The binder covered a helix of the archaeal transcription factor Pcc1 and the strands beside it, a surface of aromatic and aliphatic side chains edged by charged ones. It was an antibody Fv. All structures and binding effects described here were computed, and none was measured.

Target sequence: MGLSSEKEKLGIEFTFKLSLPSKRHAEIVYKAIKPETLTPPSYRSRASISMENTTITLKITATDFTSLRAAVNSFLKLLKVSKELIDNLKR

Starting Fv: VH: EVQLVESGGGLVQPGGSLRLSCAASGFTYTRNLNHWVRQAPGKGLEWLGEIDLYNGNTDYADSVKGRFTISADTSKNTAYLQMNSLRAEDTAVYYCARNRYGKPFQGFAYWGQGTLVTVSS VL: DIQMTQSPSSLSASVGDRVTITCRASQDIFSFLAWYQQKPGKAPKLLIYSASSLQSGVPSRFSGSGSGTDFTLTISSLQPEDFATYYCQQVLDLPLTFGQGTKVEIK

Computed backbone of the complex, before any changes:
């Protein structure tokens, strides 16, 4: 029962930090990306996102390097899209 | 001291095959990304492919896909590059390289000395 | 595929000069860029990772800057041992790709 999970190796981890021009921009990006961290692109990876002031921190863990690279690339694409949407918003 | 040592280079005819070895020693963790990079005489560096030593997954540059195969024997701390259907343009020094453990996006901190492959009639 | 273009292809400089080498990516690679030094007959040596982080054991006269698509390696005061070819490499997406290299020669 769970022997392999108790001895499971440390996950391979990647941390990405992004500083936005304002707290409002950071909140918009955070809210756009947070739901995607709940359903990551692969079951071999996990993601979490946090926000402090104007800085967003994305943490991704995976069971191997190829899964990590795939997940990182997927989330970086989401970040690009999120920034483009913010740049196009008018209020 | 950590070390990567390539071996198996030499002279081979066009259309021939050759297997290179990359022996790793002194690493605390043996499960890492292992890369192959070549450099033709007087030319720049070309990434050829990688193997993920956690799961055996490989990926290749288009220039060698289908002709070259990367494998590893983790019990021997050795990675391999099997080169088939060799061409004159495959003449190069072949390096193996590794990232620092757990840092796949920080480039290659460890390199072997290289082994020369010459493909000539 | 992400193409990396270095400039210049070669340069001549005197000991003590400030040397600047540029690298341009064909698409946004954020800060996923490494710089290498290679001397004749030797394997490449990692100088800079993550665009601006100095690798352990590398002299502080080397520095990196940039993000997105435009990156720079600077040698603040060129030394005789800095004669080499320098390569940038994007490390974000497969296939990993190097710039074509910049050869630094002494006048």
């Amino acid at each position: 029962m769970g022997l392999s999970s108790e001895k499971e190796k440390l996950g391979i981890e990647f941390t990405f930090k992004l500083s936005l021009p304002s707290k409002r921009h950071a909140e918009i990006v955070y809210k756009a990306i947070k739901p995607e961290t709940l359903t990551p692109p692969s079951y071999r990876s996990r993601a979490s996102i946090s926000m402090e002031n104007t800085t967003i921190t994305l943490k991704i863990t995976a069971t191997d390097f190829t899964s990590l690279r795939a997940a990182v690339n997927s989330f970086l694409k989401l970040l690009k899209v999120s920034k483009e949407l913010i740049d196009n918003l008018k209020r | 001291e950590v070390q990567l040592v390539e071996s198996g280079g030499g002279l081979v005819q066009p259309g021939g095959s050759l297997r290179l070895s990359c022996a790793a020693s002194g690493f605390t963790y043996t499960r890492n990304l292992n890369h192959w990079v070549r450099q033709a005489p007087g030319k720049g560096l070309e990434w050829l492919g990688e193997i993920d030593l956690y799961n055996g997954n490989t990926d290749y540059a288009d220039s060698v896909k289908g002709r070259f195969t990367i494998s590893a024997d983790t019990s021997k701390n050795t990675a391999y590059l099997q080169m088939n259907s060799l061409r004159a343009e495959d003449t190069a020094v072949y390096y193996c390289a590794r990232n620092r453990y757990g840092k796949p996006f920080q480039g290659f901190a460890y390199w072997g000395q290289g082994t020369l492959v010459t493909v000539s009639s | 595929d992400i193409q990396m273009t270095q400039s210049p292809s070669s340069l001549s400089a005197s000991v003590g000069d400030r040397v600047t080498i540029t690298c341009r990516a064909s698409q946004d690679i954020f800060s996923f860029l490494a710089w290498y030094q290679q001397k004749p007959g030797k394997a490449p040596k990692l100088l800079i990772y993550s665009a601006s982080s100095l690798q352990s054991g590398v002299p502080s006269r080397f520095s990196g800057s940039g993000s997105g698509t435009d990156f720079t390696l600077t040698i603040s005061s060129l030394q005789p041992e800095d004669f080499a070819t320098y390569y940038c490499q994007q490390v974000l997406d497969l296939p990993l790709t190097f710039g074509q290299g910049t050869k630094v020669e002494i006048k």

H: and L: mark heavy- and light-chain residues, and unprefixed residues belong to Pcc1. Numbering runs sequentially along each chain rather than following an antibody scheme.

At the start, CDR-H2 lay against Asp64, Phe65 and Thr66, CDR-H3 reached from Phe65 to Val72 and Phe14, and H:Glu50 formed a salt bridge with Arg69. CDR-L1 covered Phe14, Phe16, Leu76 and Lys80, while CDR-L3 met Arg69 and Asn73. Each design was made from, and compared with, the best design so far.

The first design, with H:p.Lys103Glu and H:p.Pro104Ile in CDR-H3, was predicted to bind better. H:Pro104 had rested on Phe65 and Leu68, and isoleucine also reached Arg69, plausibly because its branched hydrocarbon chain filled more of the helix surface. Position H:103 made no lasting contact with either charge, though its contribution could not be separated. L:Phe30 gained Leu79 and L:Leu92 gained Leu76, while H:Asp52 let go of Thr66. Both mutations were kept.

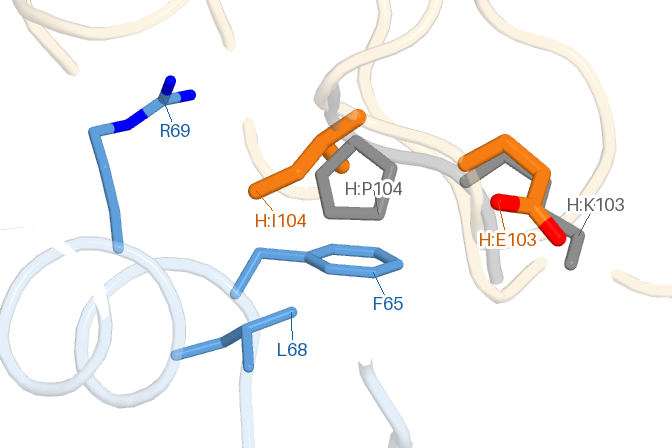
H:p.Pro104Ile and H:p.Lys103Glu near Phe65, Leu68 and Arg69, with old side chains in gray, new ones in orange and target residues in blue. Dashes in these pictures mark polar contacts in a single prediction; the description keeps to bonds found in a majority of the models.

Combining H:p.Asn32Trp with L:p.Val91Leu made predicted binding far weaker. H:Asn32 in CDR-H1 had only grazed Phe65, and L:Val91 in CDR-L3 had only grazed Arg69. With the larger residues, the Fv could not be placed reliably. Such faint contacts did not explain the loss, although added bulk may have distorted the loops.

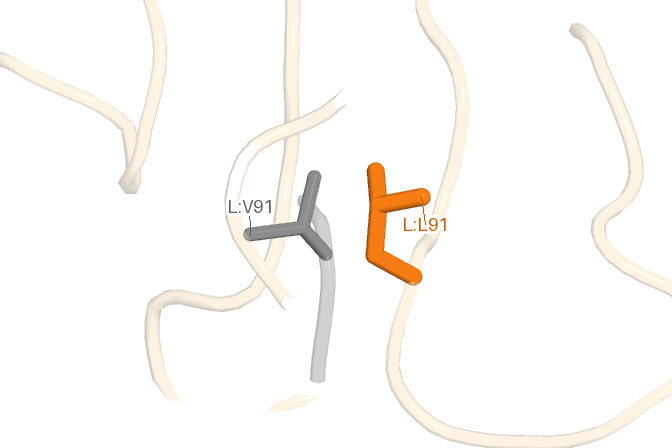
L:p.Val91Leu, with no target residue near enough to be drawn.

H:p.Ile104Thr with L:p.Leu92Thr underperformed badly in silico. The isoleucine had covered Phe65, Leu68 and Arg69, and the leucine had lain against Asn73 and Leu76, its backbone hydrogen-bonded to Asn73. No dependable complex emerged. Threonine is shorter and more polar, so either mutation could have removed useful hydrophobic contact.

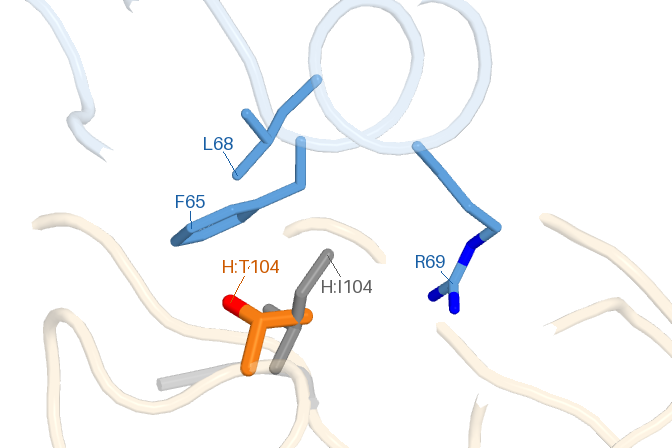
H:p.Ile104Thr overlaid on the earlier pose, beside Phe65, Leu68 and Arg69.

Predicted affinity was much lower with L:p.Phe30Ile and L:p.Leu92Tyr. The phenylalanine in CDR-L1 had spanned Phe16, Leu76, Leu79 and Lys80, but isoleucine held only Leu76, suggesting that this patch needed a broader side chain. L:Tyr92 merely brushed Asn73, Leu76 and Lys77, without the earlier backbone hydrogen bond. H:Phe105 also lost Leu68, and L:Phe32 lost Phe16.

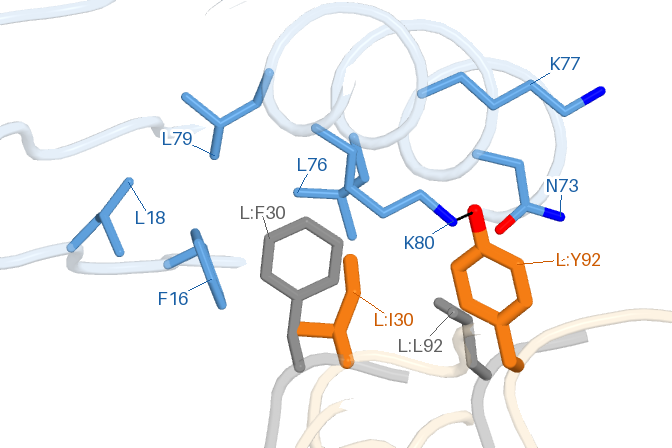
L:p.Phe30Ile and L:p.Leu92Tyr with Phe16, Asn73, Leu76, Leu79 and Lys80.

Together, H:p.Tyr54Leu and L:p.Phe30Trp were predicted to strengthen binding. Tryptophan retained the contacts of L:Phe30 and extended to Leu18, so its larger ring probably bridged strand and helix more fully. Position H:54 in CDR-H2 stayed marginal, trading a light touch on Glu8 for one on Thr63. Although L:Asp28 lost a backbone hydrogen bond to Lys80 and L:Leu92 left Leu76, this became the best design so far.

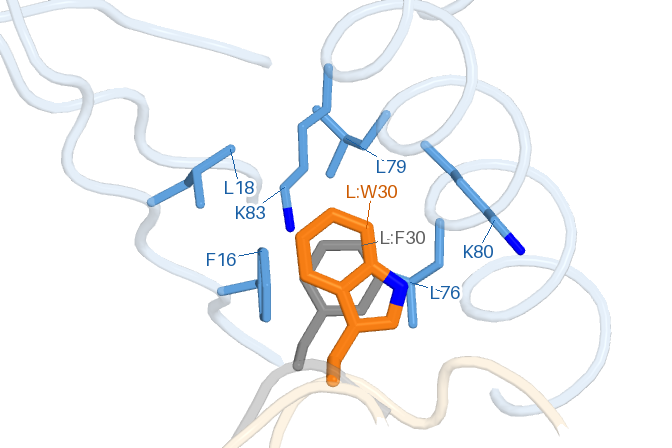
L:p.Phe30Trp among Phe16, Leu18, Leu76, Leu79, Lys80 and Lys83.

A design carrying H:p.Leu33Tyr and H:p.Asp52Gln was predicted to bind far worse. H:Leu33 had pressed against Phe65, and H:Asp52 had hydrogen-bonded to that residue's backbone, despite the nearby negative charge of Asp64. Glutamine removed the like charge, yet no convincing binding position was found. Tyrosine may have crowded Phe65, or glutamine may have been too long to keep the bond.

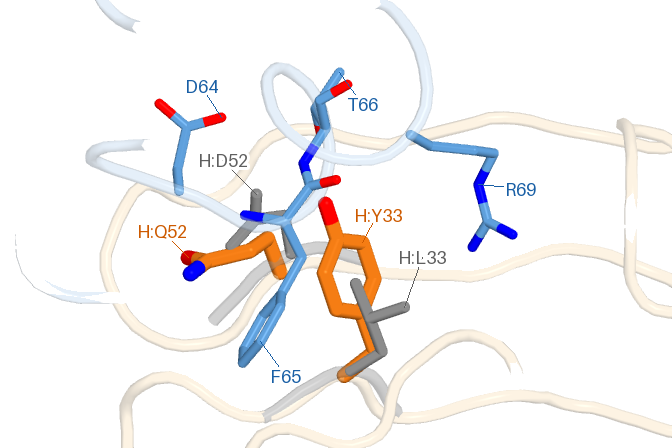
H:p.Asp52Gln and H:p.Leu33Tyr overlaid on the earlier pose, near Asp64, Phe65, Thr66 and Arg69.

H:p.Gly102Arg and H:p.Phe105Asn, both in CDR-H3, were predicted to weaken binding sharply. The glycine had scarcely met Phe65, whereas the phenylalanine had sat among Phe14, Leu68, Arg69 and Val72. The modelled complex became uncertain. A small polar amide would be a poor substitute in that largely hydrophobic site, though the arginine could also have contributed.

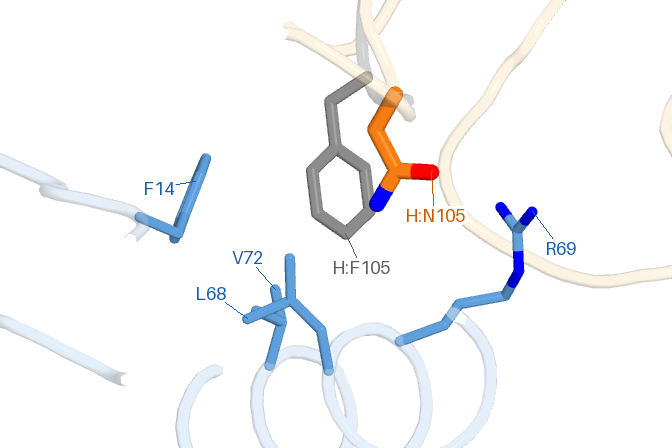
H:p.Phe105Asn overlaid on the earlier pose, among Phe14, Leu68, Arg69 and Val72.

With H:p.Ala109Ser and the reversion L:p.Trp30Phe, predicted binding was weaker. Position H:109 in CDR-H3 had no persistent target contact before or after. The smaller ring at L:30 gave up Leu18, and L:Leu92 traded packing on Asn73 for Leu76. The backbone hydrogen bond from L:Asp28 to Lys80 returned, but apparently did not compensate. This supported the value of tryptophan without isolating it.

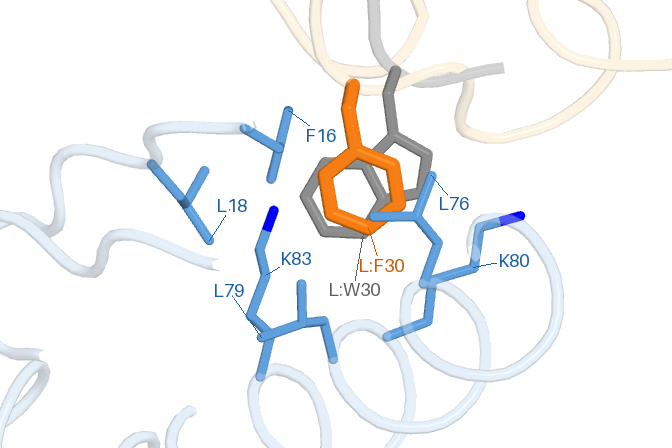
L:p.Trp30Phe with Phe16, Leu18, Leu76, Leu79, Lys80 and Lys83.

The pair L:p.Phe32Asn and L:p.Leu94Trp underperformed in silico. L:Phe32 had covered Phe14, Phe16 and Leu76, and L:Leu94 had leaned on Arg69. The Fv now bound in a different pose, with tryptophan against Lys23, Arg24 and Glu27 and asparagine skimming His25 and Asn88. Losing one ring or adding the other may have disfavored the original site.

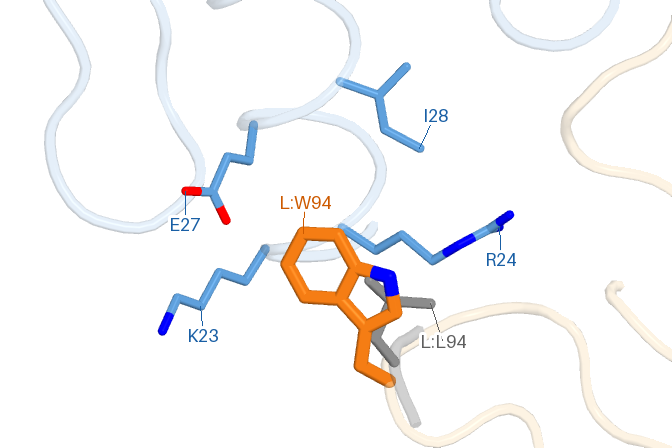
L:p.Leu94Trp near Lys23, Arg24, Glu27 and Ile28, with the earlier binder overlaid.

Introducing H:p.Leu33Gly and H:p.Ile104Val left predicted affinity far lower. Both original side chains had touched Phe65, with the isoleucine also on Leu68 and Arg69, and the new design had no trustworthy placement. Trimming both may have left Phe65 poorly covered, and glycine could also have loosened CDR-H1.

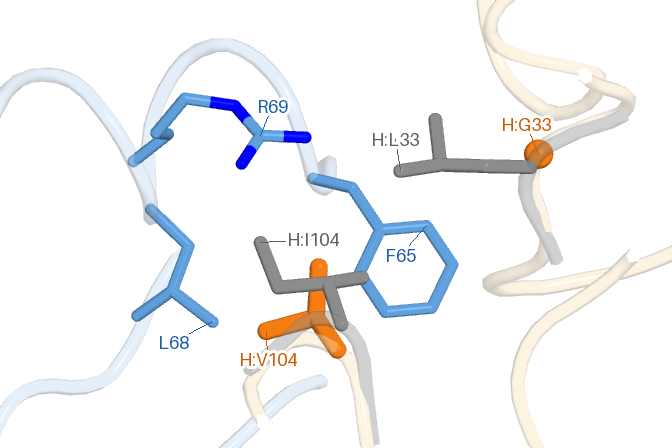
H:p.Ile104Val and H:p.Leu33Gly overlaid on the earlier pose, beside Phe65, Leu68 and Arg69.

L:p.Asp28Gln with L:p.Phe32Val was predicted to bind about equally well, and was not kept. Glutamine lay against Lys80 as aspartate had. Valine held none of the ring's contacts with Phe14, Phe16 and Leu76, the pose shifted, and H:Arg31 left Phe65. The contacts did not explain why these losses cost so little.

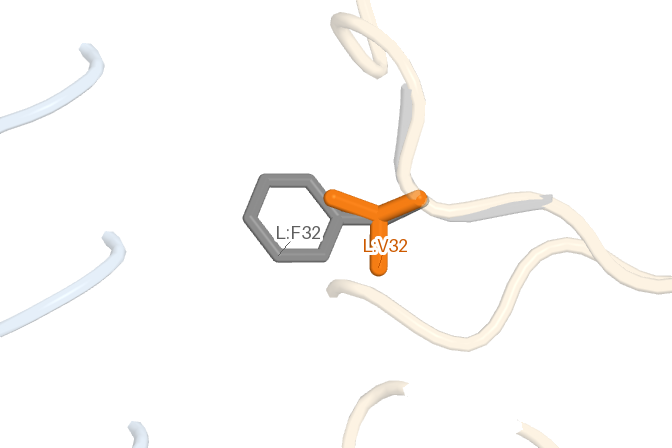
L:p.Phe32Val with the earlier binder overlaid and no target residue within drawing range.

Predicted affinity was essentially unchanged by H:p.Leu54Tyr and H:p.Gln106Tyr, so neither was adopted. Position H:54 again made only a glancing contact, with Lys9 instead of Thr63. H:Tyr106 in CDR-H3 reached Phe14, where glutamine had made no stable contact. Arg69 lost its salt bridge with H:Glu50 but gained a hydrogen bond to the L:Leu92 backbone, and the gains and losses may have cancelled.

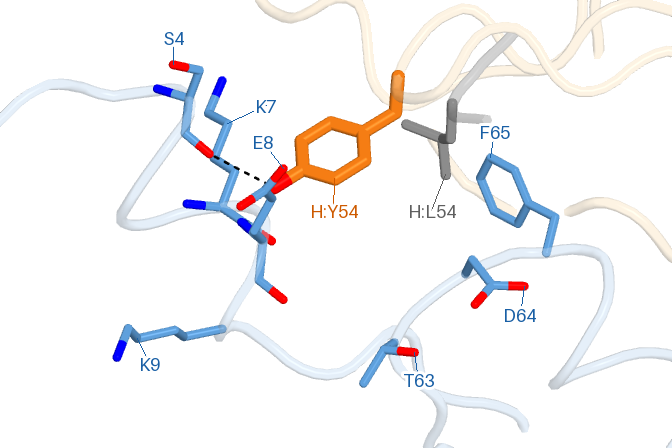
H:p.Leu54Tyr near Glu8, Lys9, Thr63, Asp64 and Phe65.

The design with H:p.Arg31Ser and L:p.Leu94Gln performed much like its parent in silico and was set aside. Serine in CDR-H1 only grazed Phe65, which arginine had packed against. Glutamine preserved leucine's contact with Arg69, and the L:Leu92 backbone again bonded to that residue. Both positions seemed to accept neutral polar side chains.

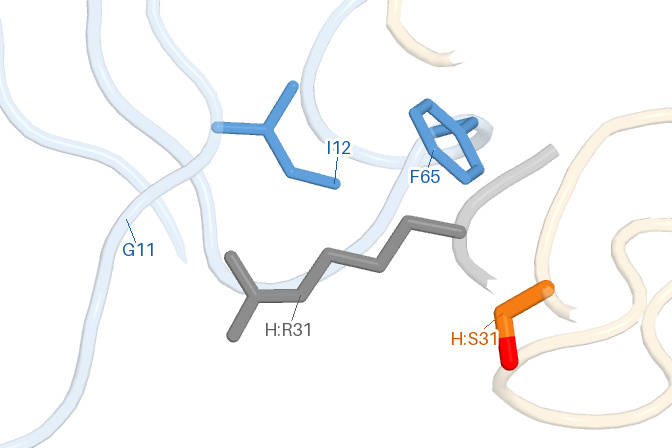
H:p.Arg31Ser beside Gly11, Ile12 and Phe65.

For H:p.Asp52His with L:p.Leu94Phe, predicted binding was much weaker. Histidine lay against Phe65 without aspartate's hydrogen bond to its backbone, while L:Phe94 stayed on Arg69. The L:Leu92 backbone bond to Arg69 appeared, but the H:Glu50 salt bridge broke, H:Arg31 left Phe65 and H:Phe105 left Leu68. Both designs that replaced H:Asp52 fared badly, suggesting that its hydrogen bond outweighed any repulsion from Asp64.

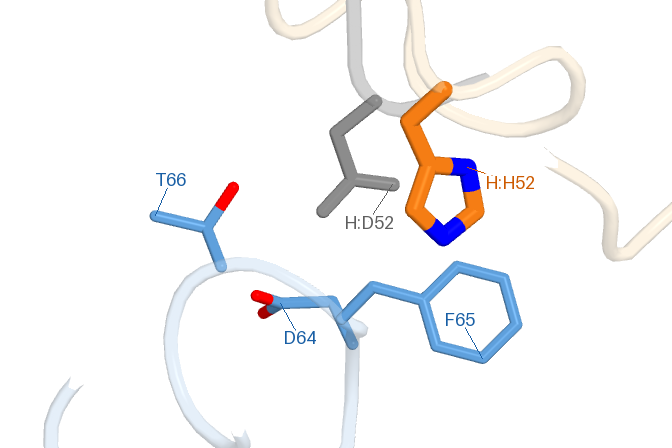
H:p.Asp52His beside Asp64, Phe65 and Thr66.

Predicted affinity was higher with H:p.Leu33Val and L:p.Asp28Tyr. Valine still touched Phe65, and tyrosine took over the contact with Lys80, where a ring can lie along the lysine's hydrocarbon stem. L:Trp30 extended to Lys83, and Arg69 again exchanged the H:Glu50 salt bridge for the L:Leu92 backbone. That exchange had also occurred without any benefit, so improved packing seemed the likelier cause. Both mutations were carried forward, with neither credited alone.

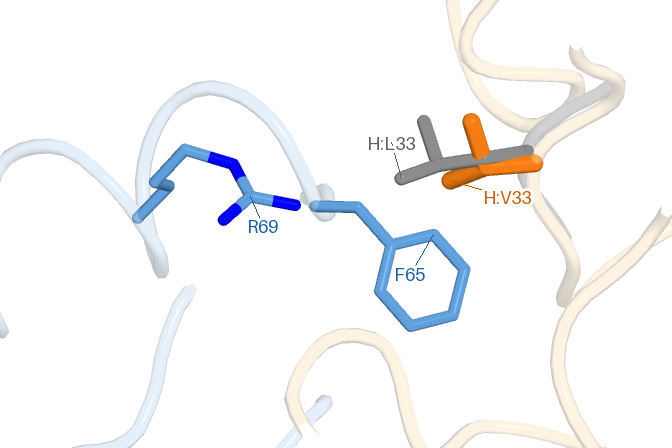
H:p.Leu33Val near Phe65 and Arg69.

H:p.Asn57Lys and L:p.Leu94Tyr made little difference to predicted binding and were dropped. The longer lysine in CDR-H2 settled against Thr66, which asparagine had only brushed, and tyrosine kept the Arg69 contact. Arg69 also gained a hydrogen bond to the H:Ile104 backbone and a contact with L:Leu96, without evident benefit. The tolerance of a ring at L:94 pointed to H:His52 as the likelier cause of the earlier loss.

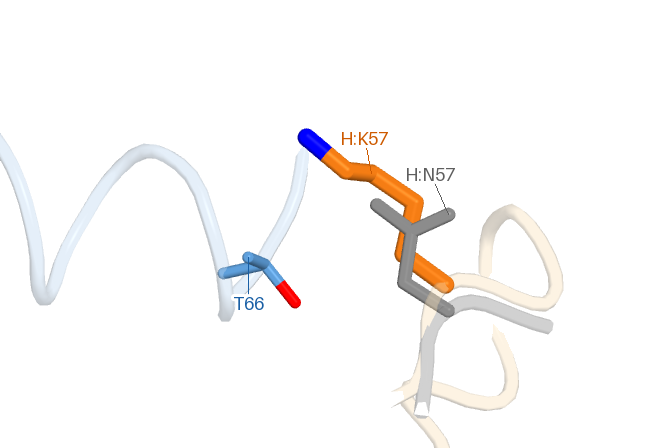
H:p.Asn57Lys next to Thr66.

Pairing H:p.Asn57Lys with H:p.Gly102Arg also left predicted affinity about level, and the pair was not retained. Lysine again met Thr66, and the H:Ile104 backbone again bonded to Arg69. Arginine turned glycine's faint touch on Phe65 into packing and hydrogen-bonded to the Gly11 backbone. Its acceptance here suggested that H:p.Phe105Asn had driven the earlier collapse, although the backgrounds differed.

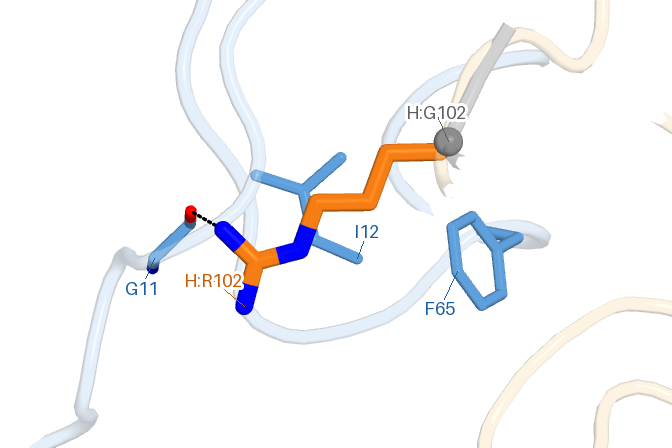
H:p.Gly102Arg beside Gly11, Ile12 and Phe65.

The best design overall carried H:p.Leu33Val, H:p.Tyr54Leu, H:p.Lys103Glu, H:p.Pro104Ile, L:p.Asp28Tyr and L:p.Phe30Trp. It was predicted to bind far better than the starting Fv, with a confidently modelled interface.

Final Fv: VH: EVQLVESGGGLVQPGGSLRLSCAASGFTYTRNVNHWVRQAPGKGLEWLGEIDLLNGNTDYADSVKGRFTISADTSKNTAYLQMNSLRAEDTAVYYCARNRYGEIFQGFAYWGQGTLVTVSS VL: DIQMTQSPSSLSASVGDRVTITCRASQYIWSFLAWYQQKPGKAPKLLIYSASSLQSGVPSRFSGSGSGTDFTLTISSLQPEDFATYYCQQVLDLPLTFGQGTKVEIK

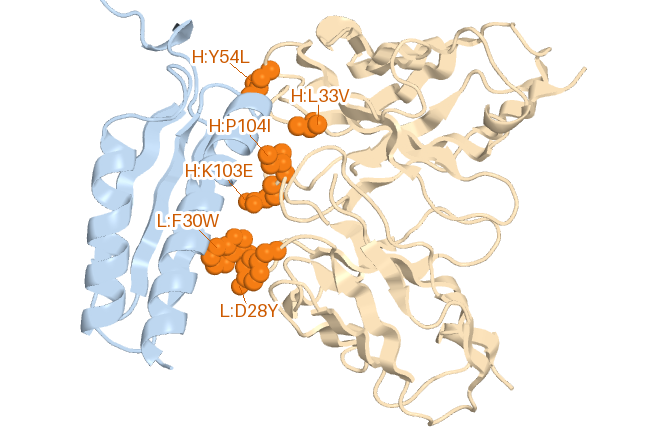
The whole final complex, with Pcc1 in pale blue, the Fv in pale orange and side chains that differ from the start as orange spheres.

The predictions favored hydrophobic cover along the helix and its neighboring strands, although every mutation was tested with a partner and individual roles remained inferences. L:30 wanted a broad aromatic, preferably tryptophan, across Phe16, Leu18, Leu76, Leu79, Lys80 and Lys83, with L:Tyr28 alongside on Lys80. H:105 called for phenylalanine among Phe14, Leu68, Arg69 and Val72. Around Phe65, the preferred combination was isoleucine at H:104 and a compact aliphatic residue such as valine at H:33.

The favored polar anchors were H:Asp52, bonded to the Phe65 backbone and, in the final model, to Thr66, and the backbone of L:Leu92, bonded to Arg69 and Asn73. The H:Glu50 salt bridge appeared dispensable. H:31, H:54, H:57, H:102 and L:94 tolerated some variation, and extra contacts there brought no clear predicted gain.

The predictions argued against replacing H:Asp52 or L:Leu92, putting small or polar residues at H:104 or H:105, shrinking L:30, using glycine or tyrosine at H:33, enlarging H:32 and L:91 together, and pairing asparagine at L:32 with tryptophan at L:94.